# Designing a minibinder against a bacterial PadR protein

A small alanine, flanked by threonines on a helix, marks the binding site on our target, a bacterial transcription regulator PadR N-terminal domain-containing protein. A 90-residue minibinder meets it with helices 2 and 3 and the loop between them. All structures and binding effects here come from prediction rather than measurement.

Target sequence: MDTLLSTRTAILTVLVQDRSFGLEIIEKVRARTEGKIVLDEGSVYPALKALEREGLVRSFEGEPLAERGGRPRRYYELTGEGRRAALEQKPAVSGGLLRPVGAF

Starting binder: SKEKEEAIKLLEKMEKTVDAQIKFTKENFDQGEPKTKRILRKLKFMKTYLILARLVVKNSEPNEDSRLLVINLLNQHASLAKEVVEVANQ

Predicted starting complex, target first:
């Protein structure tokens, strides 16, 4: 599987749902896709840096969590432009074949 | 919910169709040829979009943002499907 383009799309997909730190993004993608998409740190962090440079993602330090030894985590979230990009509609192609999914 | 289960079932069926297209392409064409490589790359991205759409359906409550995200992913899948046909006809 070509992981570079998949990595950017997977990151954006996760961040539409909620902000996350890098290792959390990796775990969410792995668990929620039942292992069909597996990201690694070598791909995720360069993609996050690129998205941040493009203005689609911003980062901040969150409060430490006791479960993780009390060290702060760097969280990532979509900017307004990033959310618009992730939700942008192209030509309407959701015809009858895709109709049940659209009813979600 | 029932709508959620139906959407997941449809997405899984679509994933299986893409897998069959990948298998057919690998079995019937030279994987070293640039045209074949382009088709396989596009089919693999088509599969990725379906997997991510299913992720959203399984892990989200229905809301406007989740719906738009799924539609965006499916539009990208459909756009690649058109490109595969165009490449195949070259």
């Amino acid at each position: 599987m070509d992981t570079l383009l998949s990595t950017r799309t997977a990151i954006l997909t996760v961040l539409v749902q909620d902000r996350s730190f890098g290792l959390e993004i990796i775990e969410k993608v792995r668990a929620r896709t039942e292992g069909k998409i597996v990201l690694d740190e070598g791909s995720v962090y360069p993609a996050l840096k690129a998205l941040e440079r493009e203005g689609l993602v911003r980062s901040f330090e969150g409060e430490p969590l006791a479960e993780r030894g009390g060290r702060p985590r760097r969280y990532y979230e979509l900017t307004g432009e990033g959310r618009r990009a992730a939700l942008e509609q192209k030509p309407a192609v959701s015809g009858g074949l895709l109709r049940p999914v659209g009813a979600f | 919910s029932k709508e959620k289960e139906e959407a997941i079932k449809l997405l899984e069926k679509m994933e299986k169709t893409v897998d069959a297209q990948i298998k057919f392409t690998k079995e019937n064409f030279d994987q070293g040829e640039p045209k074949t490589k382009r088709i396989l790359r596009k089919l693999k991205f088509m599969k990725t979009y379906l997997i991510l759409a299913r992720l959203v359906v399984k892990n989200s409550e229905p809301n406007e943002d989740s719906r738009l995200l799924v539609i965006n992913l499916l539009n990208q899948h459909a756009s690649l499907a058109k490109e595969v046909v165009e490449v195949a006809n070259q």

Each round mutates the baseline, the best design so far. Target residues are labelled as such, and all others belong to the binder.

## The helix faces and their connecting loop

Problem 1. Is L52H predicted to hurt binding?

Solution. Yes, severely. L52, on helix 2, rests against target T9, A10 and I37. The variant cannot be placed reliably, so its contacts are unknown, but a polar ring probably suits this methyl-rich patch poorly. The baseline keeps leucine.

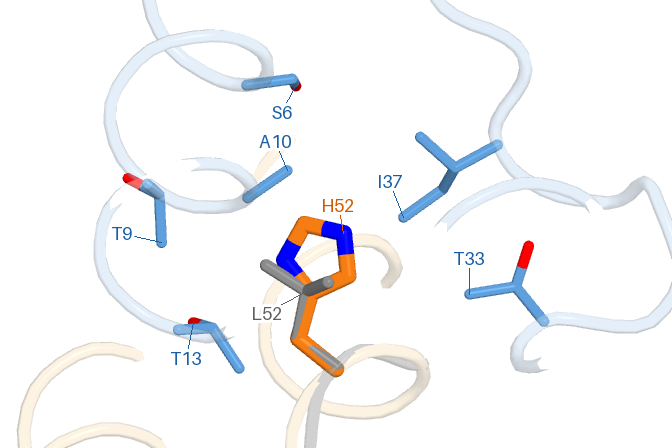
L52H overlaid on the earlier pose near target T9, A10 and I37, with the old side chain gray, the new one orange and target residues blue. Each close-up shows one of several predicted models, with close polar atoms joined by dashes; a bond that most other predictions lack is treated as absent in the text.

Problem 2. Is the F45S, L68H variant predicted to be better, worse or a tie?

Solution. Worse. F45, on helix 2, covers target D2 and L5, while L68, on helix 3, meets target L87 and Q89. Both mutations give up nonpolar surface, a plausible cost, but the new pose is uncertain and neither can be blamed alone. Both are dropped.

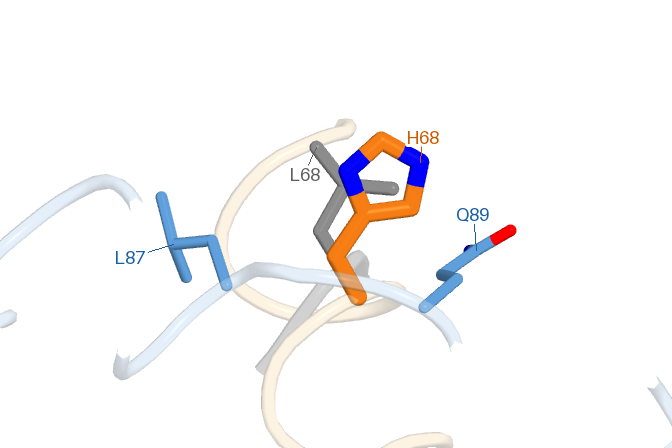
L68H beside target L87 and Q89.

Problem 3. With S60Y, would the modelled complex be more or less stable?

Solution. Much more stable. The loop serine hydrogen-bonds to target Q17. Tyrosine instead lies against target T13 and Q17 and hydrogen-bonds to that threonine's backbone. Its ring probably buries more surface while still offering a hydroxyl. S60Y joins the baseline.

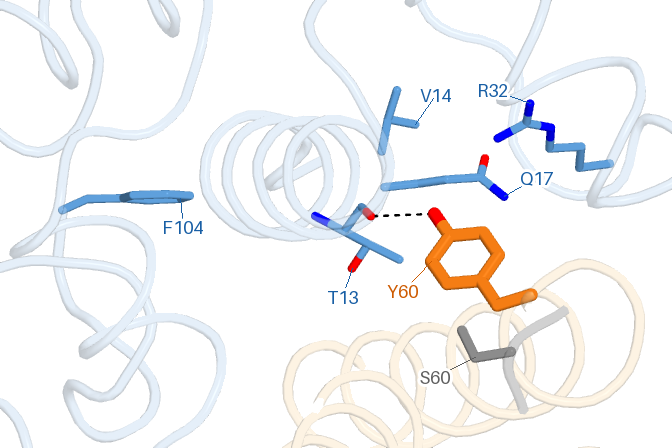
S60Y with target T13, V14, Q17 and R32.

Problem 4. What consequence do F45H and N59H have for binding?

Solution. Predicted binding becomes stronger. On helix 2, H45 keeps phenylalanine's contacts with target D2 and L5, and H59 keeps asparagine's with target R32. They add hydrogen bonds to the target backbone at D2 and R32, respectively. Rings that both pack and bond may explain the gain, though the credit cannot be divided. Both carry forward.

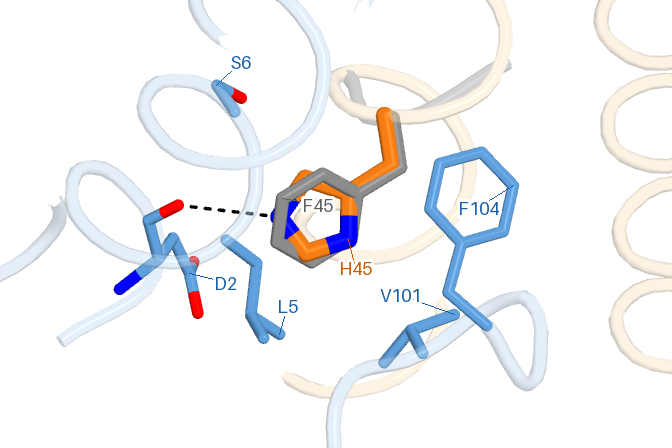
F45H near target D2, L5 and S6.

## The helix 3 rim and the middle of helix 2

Problem 5. Does N75K hurt binding?

Solution. No, predicted binding is essentially unchanged. N75 hydrogen-bonds to target Q89 in the starting design but has no lasting partner in this baseline. Lysine finds none either, although the binder shifts. The baseline stands.

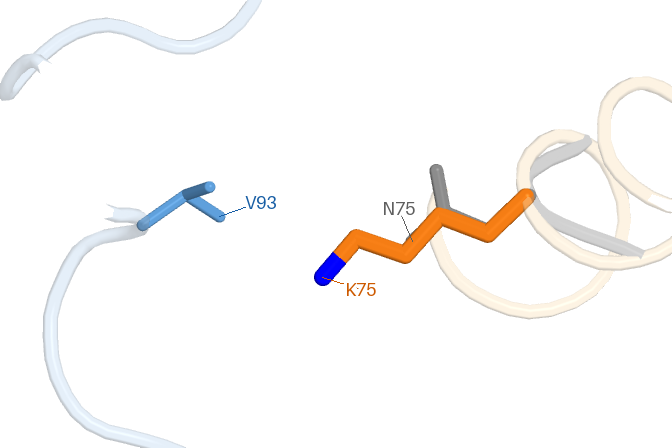
N75K near target V93, with the old binder overlaid on the new pose.

Problem 6. Which tag fits the prediction for L52M with L68F: better, worse or tie?

Solution. Worse, by a wide margin. M52 keeps target A10 and I37 but trades target T9 for T13. F68 keeps target L87 and adds target Q89. Branched leucine may simply fit better at one or both positions, but the contacts do not explain so large a loss. Neither mutation stays.

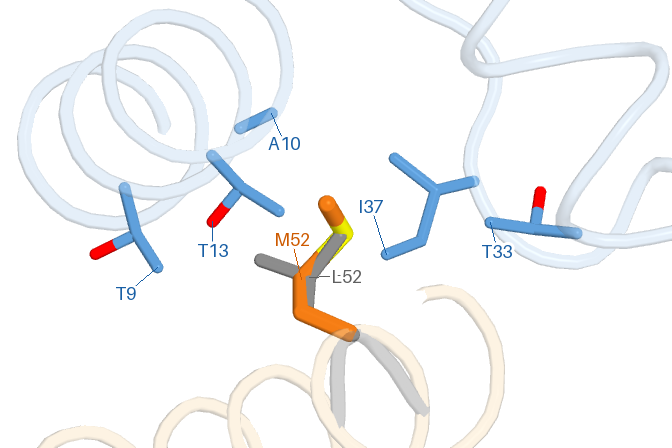
L52M among target T9, A10, T13 and I37, with the old binder overlaid on the new pose.

Problem 7. If I51R and N75I went in, would the complex be more or less stable?

Solution. Less stable, as computed. I51 nestles against target T33, K36 and I37. Arginine loses the threonine and hydrogen-bonds to the backbone of target K36, perhaps at the price of bringing positive charges together. I75 reaches target Q89 and K90, and I71 also meets target Q89, yet the pair loses overall and is discarded.

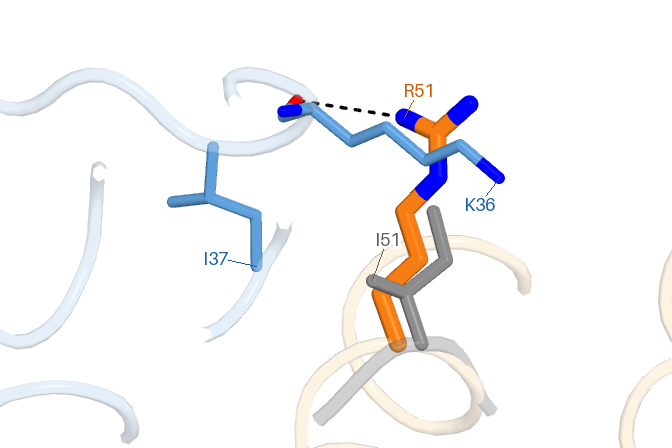
I51R beside target K36 and I37, with the old binder overlaid on the new pose.

Problem 8. What does N75R do to predicted binding?

Solution. Nothing appreciable. Where asparagine has no regular partner, arginine forms a salt bridge with target E88, and the pose moves. Such pairs often gain little because water competes for both charges, which may apply here. N75 remains.

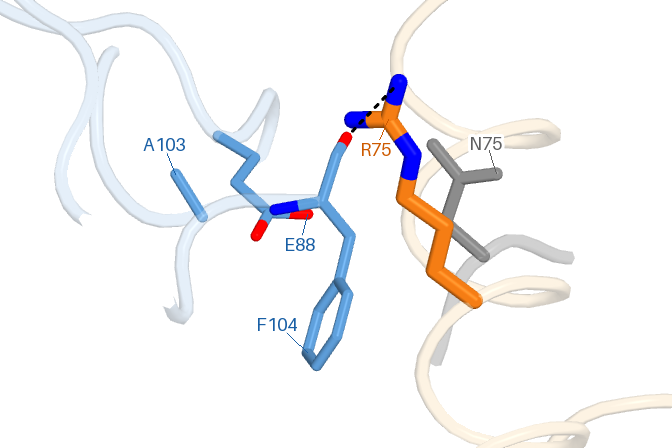
N75R with target E88, A103 and F104.

## Packing along both helices

Problem 9. Are Y49L and L55M expected to hurt binding?

Solution. No, they help. Y49 leans on target T9, which L49 only grazes. M55 keeps leucine's contacts with target R32 and T33 and extends to target T13. Meanwhile, H45 leaves target D2, hydrogen bond included, for target S6, and I71 meets target V101. Flexible methionine may fill its space better, but neither mutation is tested alone. Both enter the baseline.

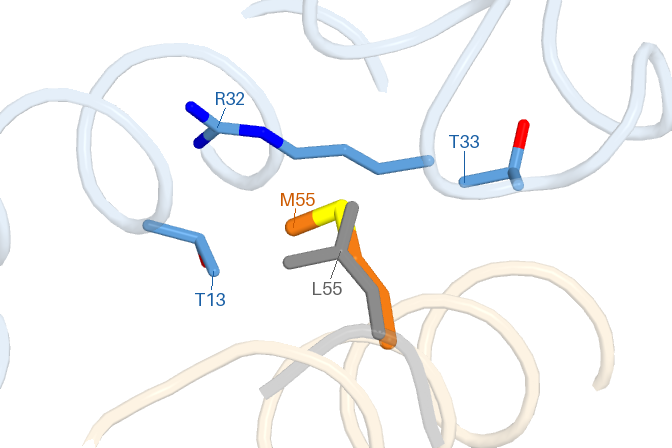
L55M with target T13, R32 and T33.

Problem 10. How should the I71V prediction be tagged: better, worse or tie?

Solution. Tie. Valine, one carbon smaller, still touches target V101, and S66 picks up target F104. Isoleucine's extra carbon appears dispensable, but the baseline keeps I71.

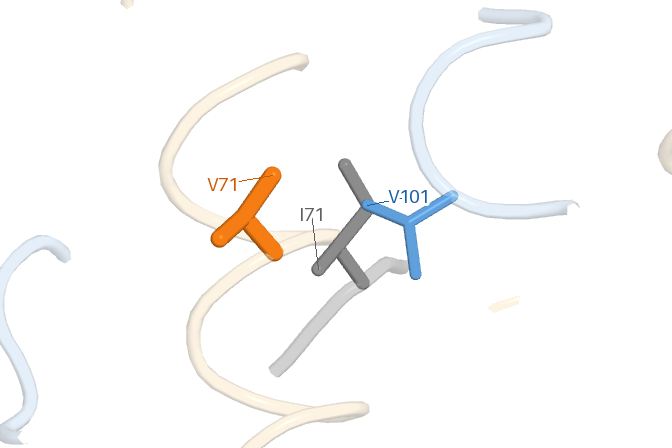
I71V beside target V101.

Problem 11. Would K58E with L68Y make the modelled complex more or less stable?

Solution. About equally stable. Reversing the charge at 58 breaks a salt bridge with target E34 and leaves only a brush with target R32. Y68 retains target L87 and adds target Q89. R41 gains a salt bridge with target D2, while I71 loses target V101. Gains and losses may cancel, and the baseline is unchanged.

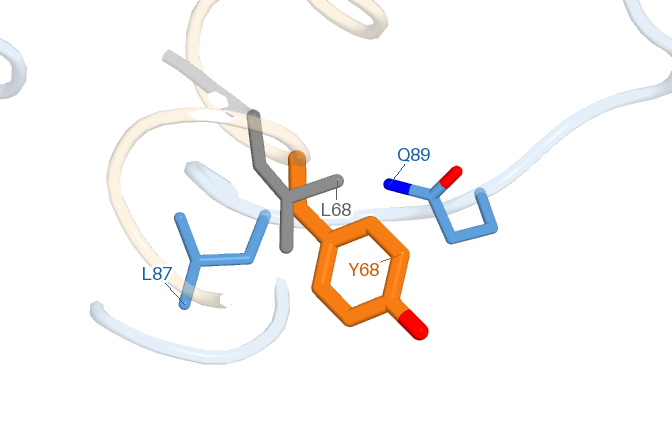
L68Y with target L87 and Q89.

Problem 12. What consequence do M55Y and Y60S have for binding?

Solution. Predicted binding becomes weaker. Y55 keeps methionine's partners and adds a hydrogen bond to target R32. S60 bonds to target Q17 again, giving up tyrosine's packing there and its bond to the backbone of target T13. Helix 3 contacts also rearrange. Round 3 points to losing Y60 as the likely cause, leaving the effect of Y55 unclear. Neither mutation is kept.

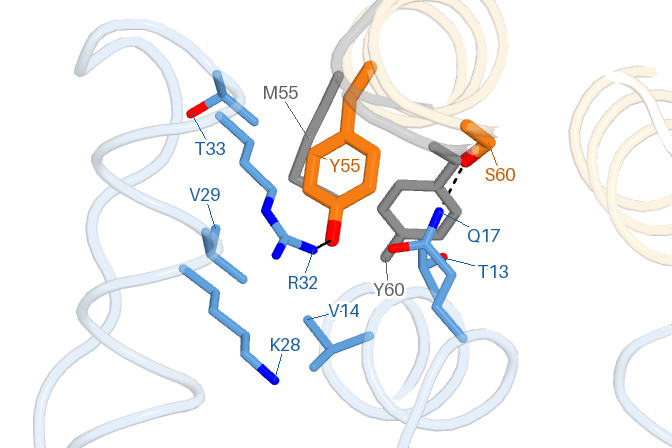
M55Y and Y60S near target T13, Q17, R32 and T33.

## The charged flank and the center of helix 3

Problem 13. Do K44Y and R54K hurt binding?

Solution. No, computed binding is much the same. K44 only skims target D2, and tyrosine settles on no partner. K54 loses arginine's salt bridge with target E34 and its packing against target K36, yet stays near that positive charge. A new salt bridge from E15 to target K36 may compensate. The baseline stands.

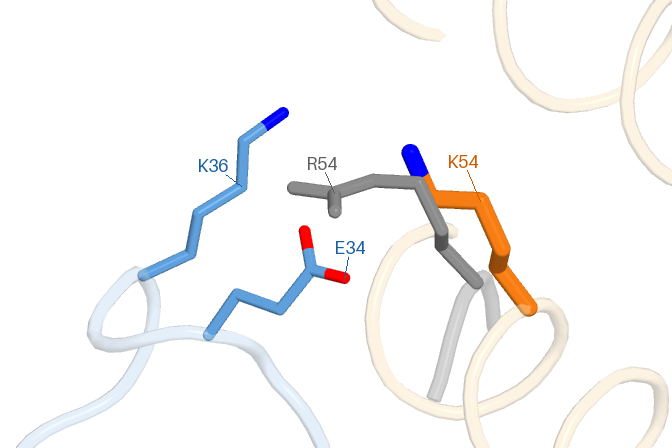
R54K with target E34 and K36.

Problem 14. Is L74I predicted to be better, worse or a tie?

Solution. A tie. Position 74 moves from target F104 to target L97 and L98. A7 and L11 replace I71 against target V101, and A78 meets target V93. This looks like an even exchange of hydrophobic contacts. L74 stays.

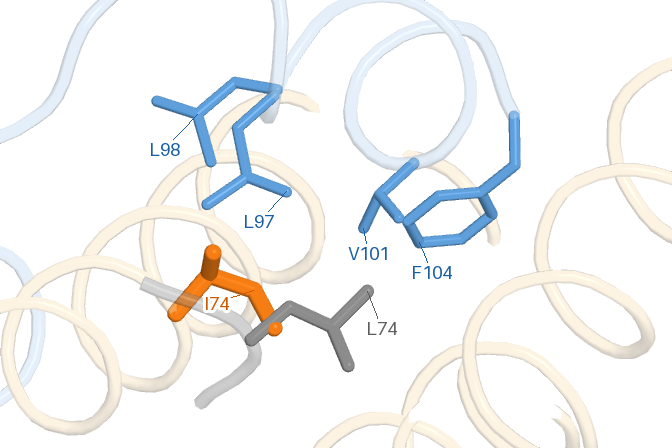
L74I among target L97, L98, V101 and F104.

Problem 15. If N72S went in, would the complex be more or less stable?

Solution. About equally stable, by prediction. Asparagine hydrogen-bonds to the target backbone at A85 and A86. Serine bonds to it at A86 and E88 and touches target L87, while I71 loses target V101. Either polar side chain seems able to serve this stretch of backbone. N72 is retained.

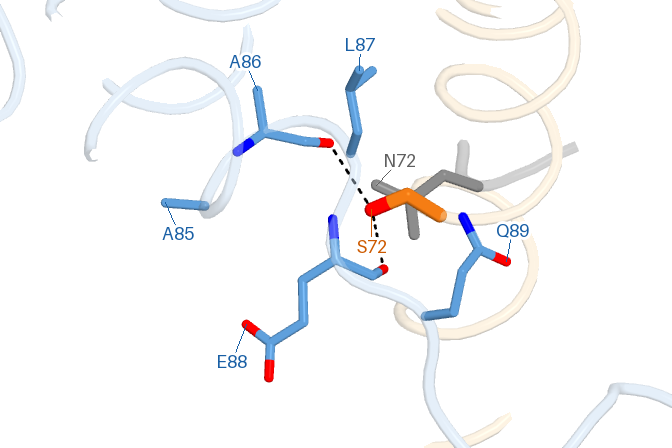
N72S beside target A85, A86, L87 and E88.

Problem 16. What effect do R54H and N72S together have on predicted binding?

Solution. Essentially none. H54 gives up arginine's contacts with target E34 and K36, shedding an attraction and a likely repulsion, and E15 pairs with target K36. S72 keeps the backbone bond to target A86, loses that to target A85 and touches target L87. I71 again leaves target V101. The changes appear to balance, and neither mutation is adopted.

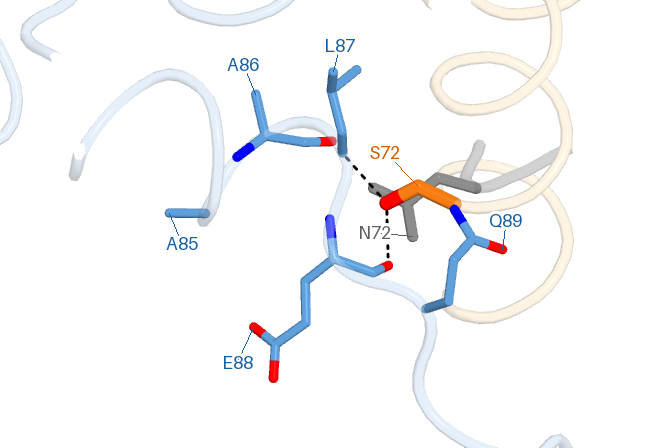
N72S with target A85 through Q89.

## What this target wants

The best design is the baseline from round 9, carrying F45H, Y49L, L55M, N59H and S60Y. It is predicted to bind far better than the start, with a confidently modelled interface.

Final binder: SKEKEEAIKLLEKMEKTVDAQIKFTKENFDQGEPKTKRILRKLKHMKTLLILARMVVKHYEPNEDSRLLVINLLNQHASLAKEVVEVANQ

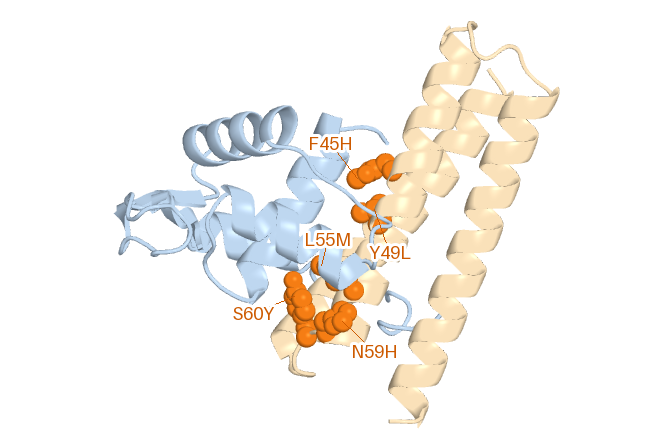
The final complex, with the target pale blue, the binder pale orange and side chains that differ from the start as orange spheres.

The predictions favor a nonpolar face on helix 2, with L52 over target T9, A10 and I37, and I51 alongside. In the loop they favor tyrosine at 60, the clearest individual gain, packing against target Q17 and bonding to the backbone of target T13. Histidines at 45 and 59 are supported as a pair, as are L49 and M55.

On helix 3, the favored design sets nonpolar L68, L69, I71 and L74 against target side chains including V16, L87, V101 and F104, with a small polar residue at 72 bonding to the target backbone. Changes of charge at 44, 54, 58 and 75 bring no net predicted gain in the variants tried.

Above all, the predictions advise against histidine at 52 and serine at 60. They also disfavor M52 with F68, S45 with H68, and R51 with I75, although those warnings apply to the pairs rather than to either member alone.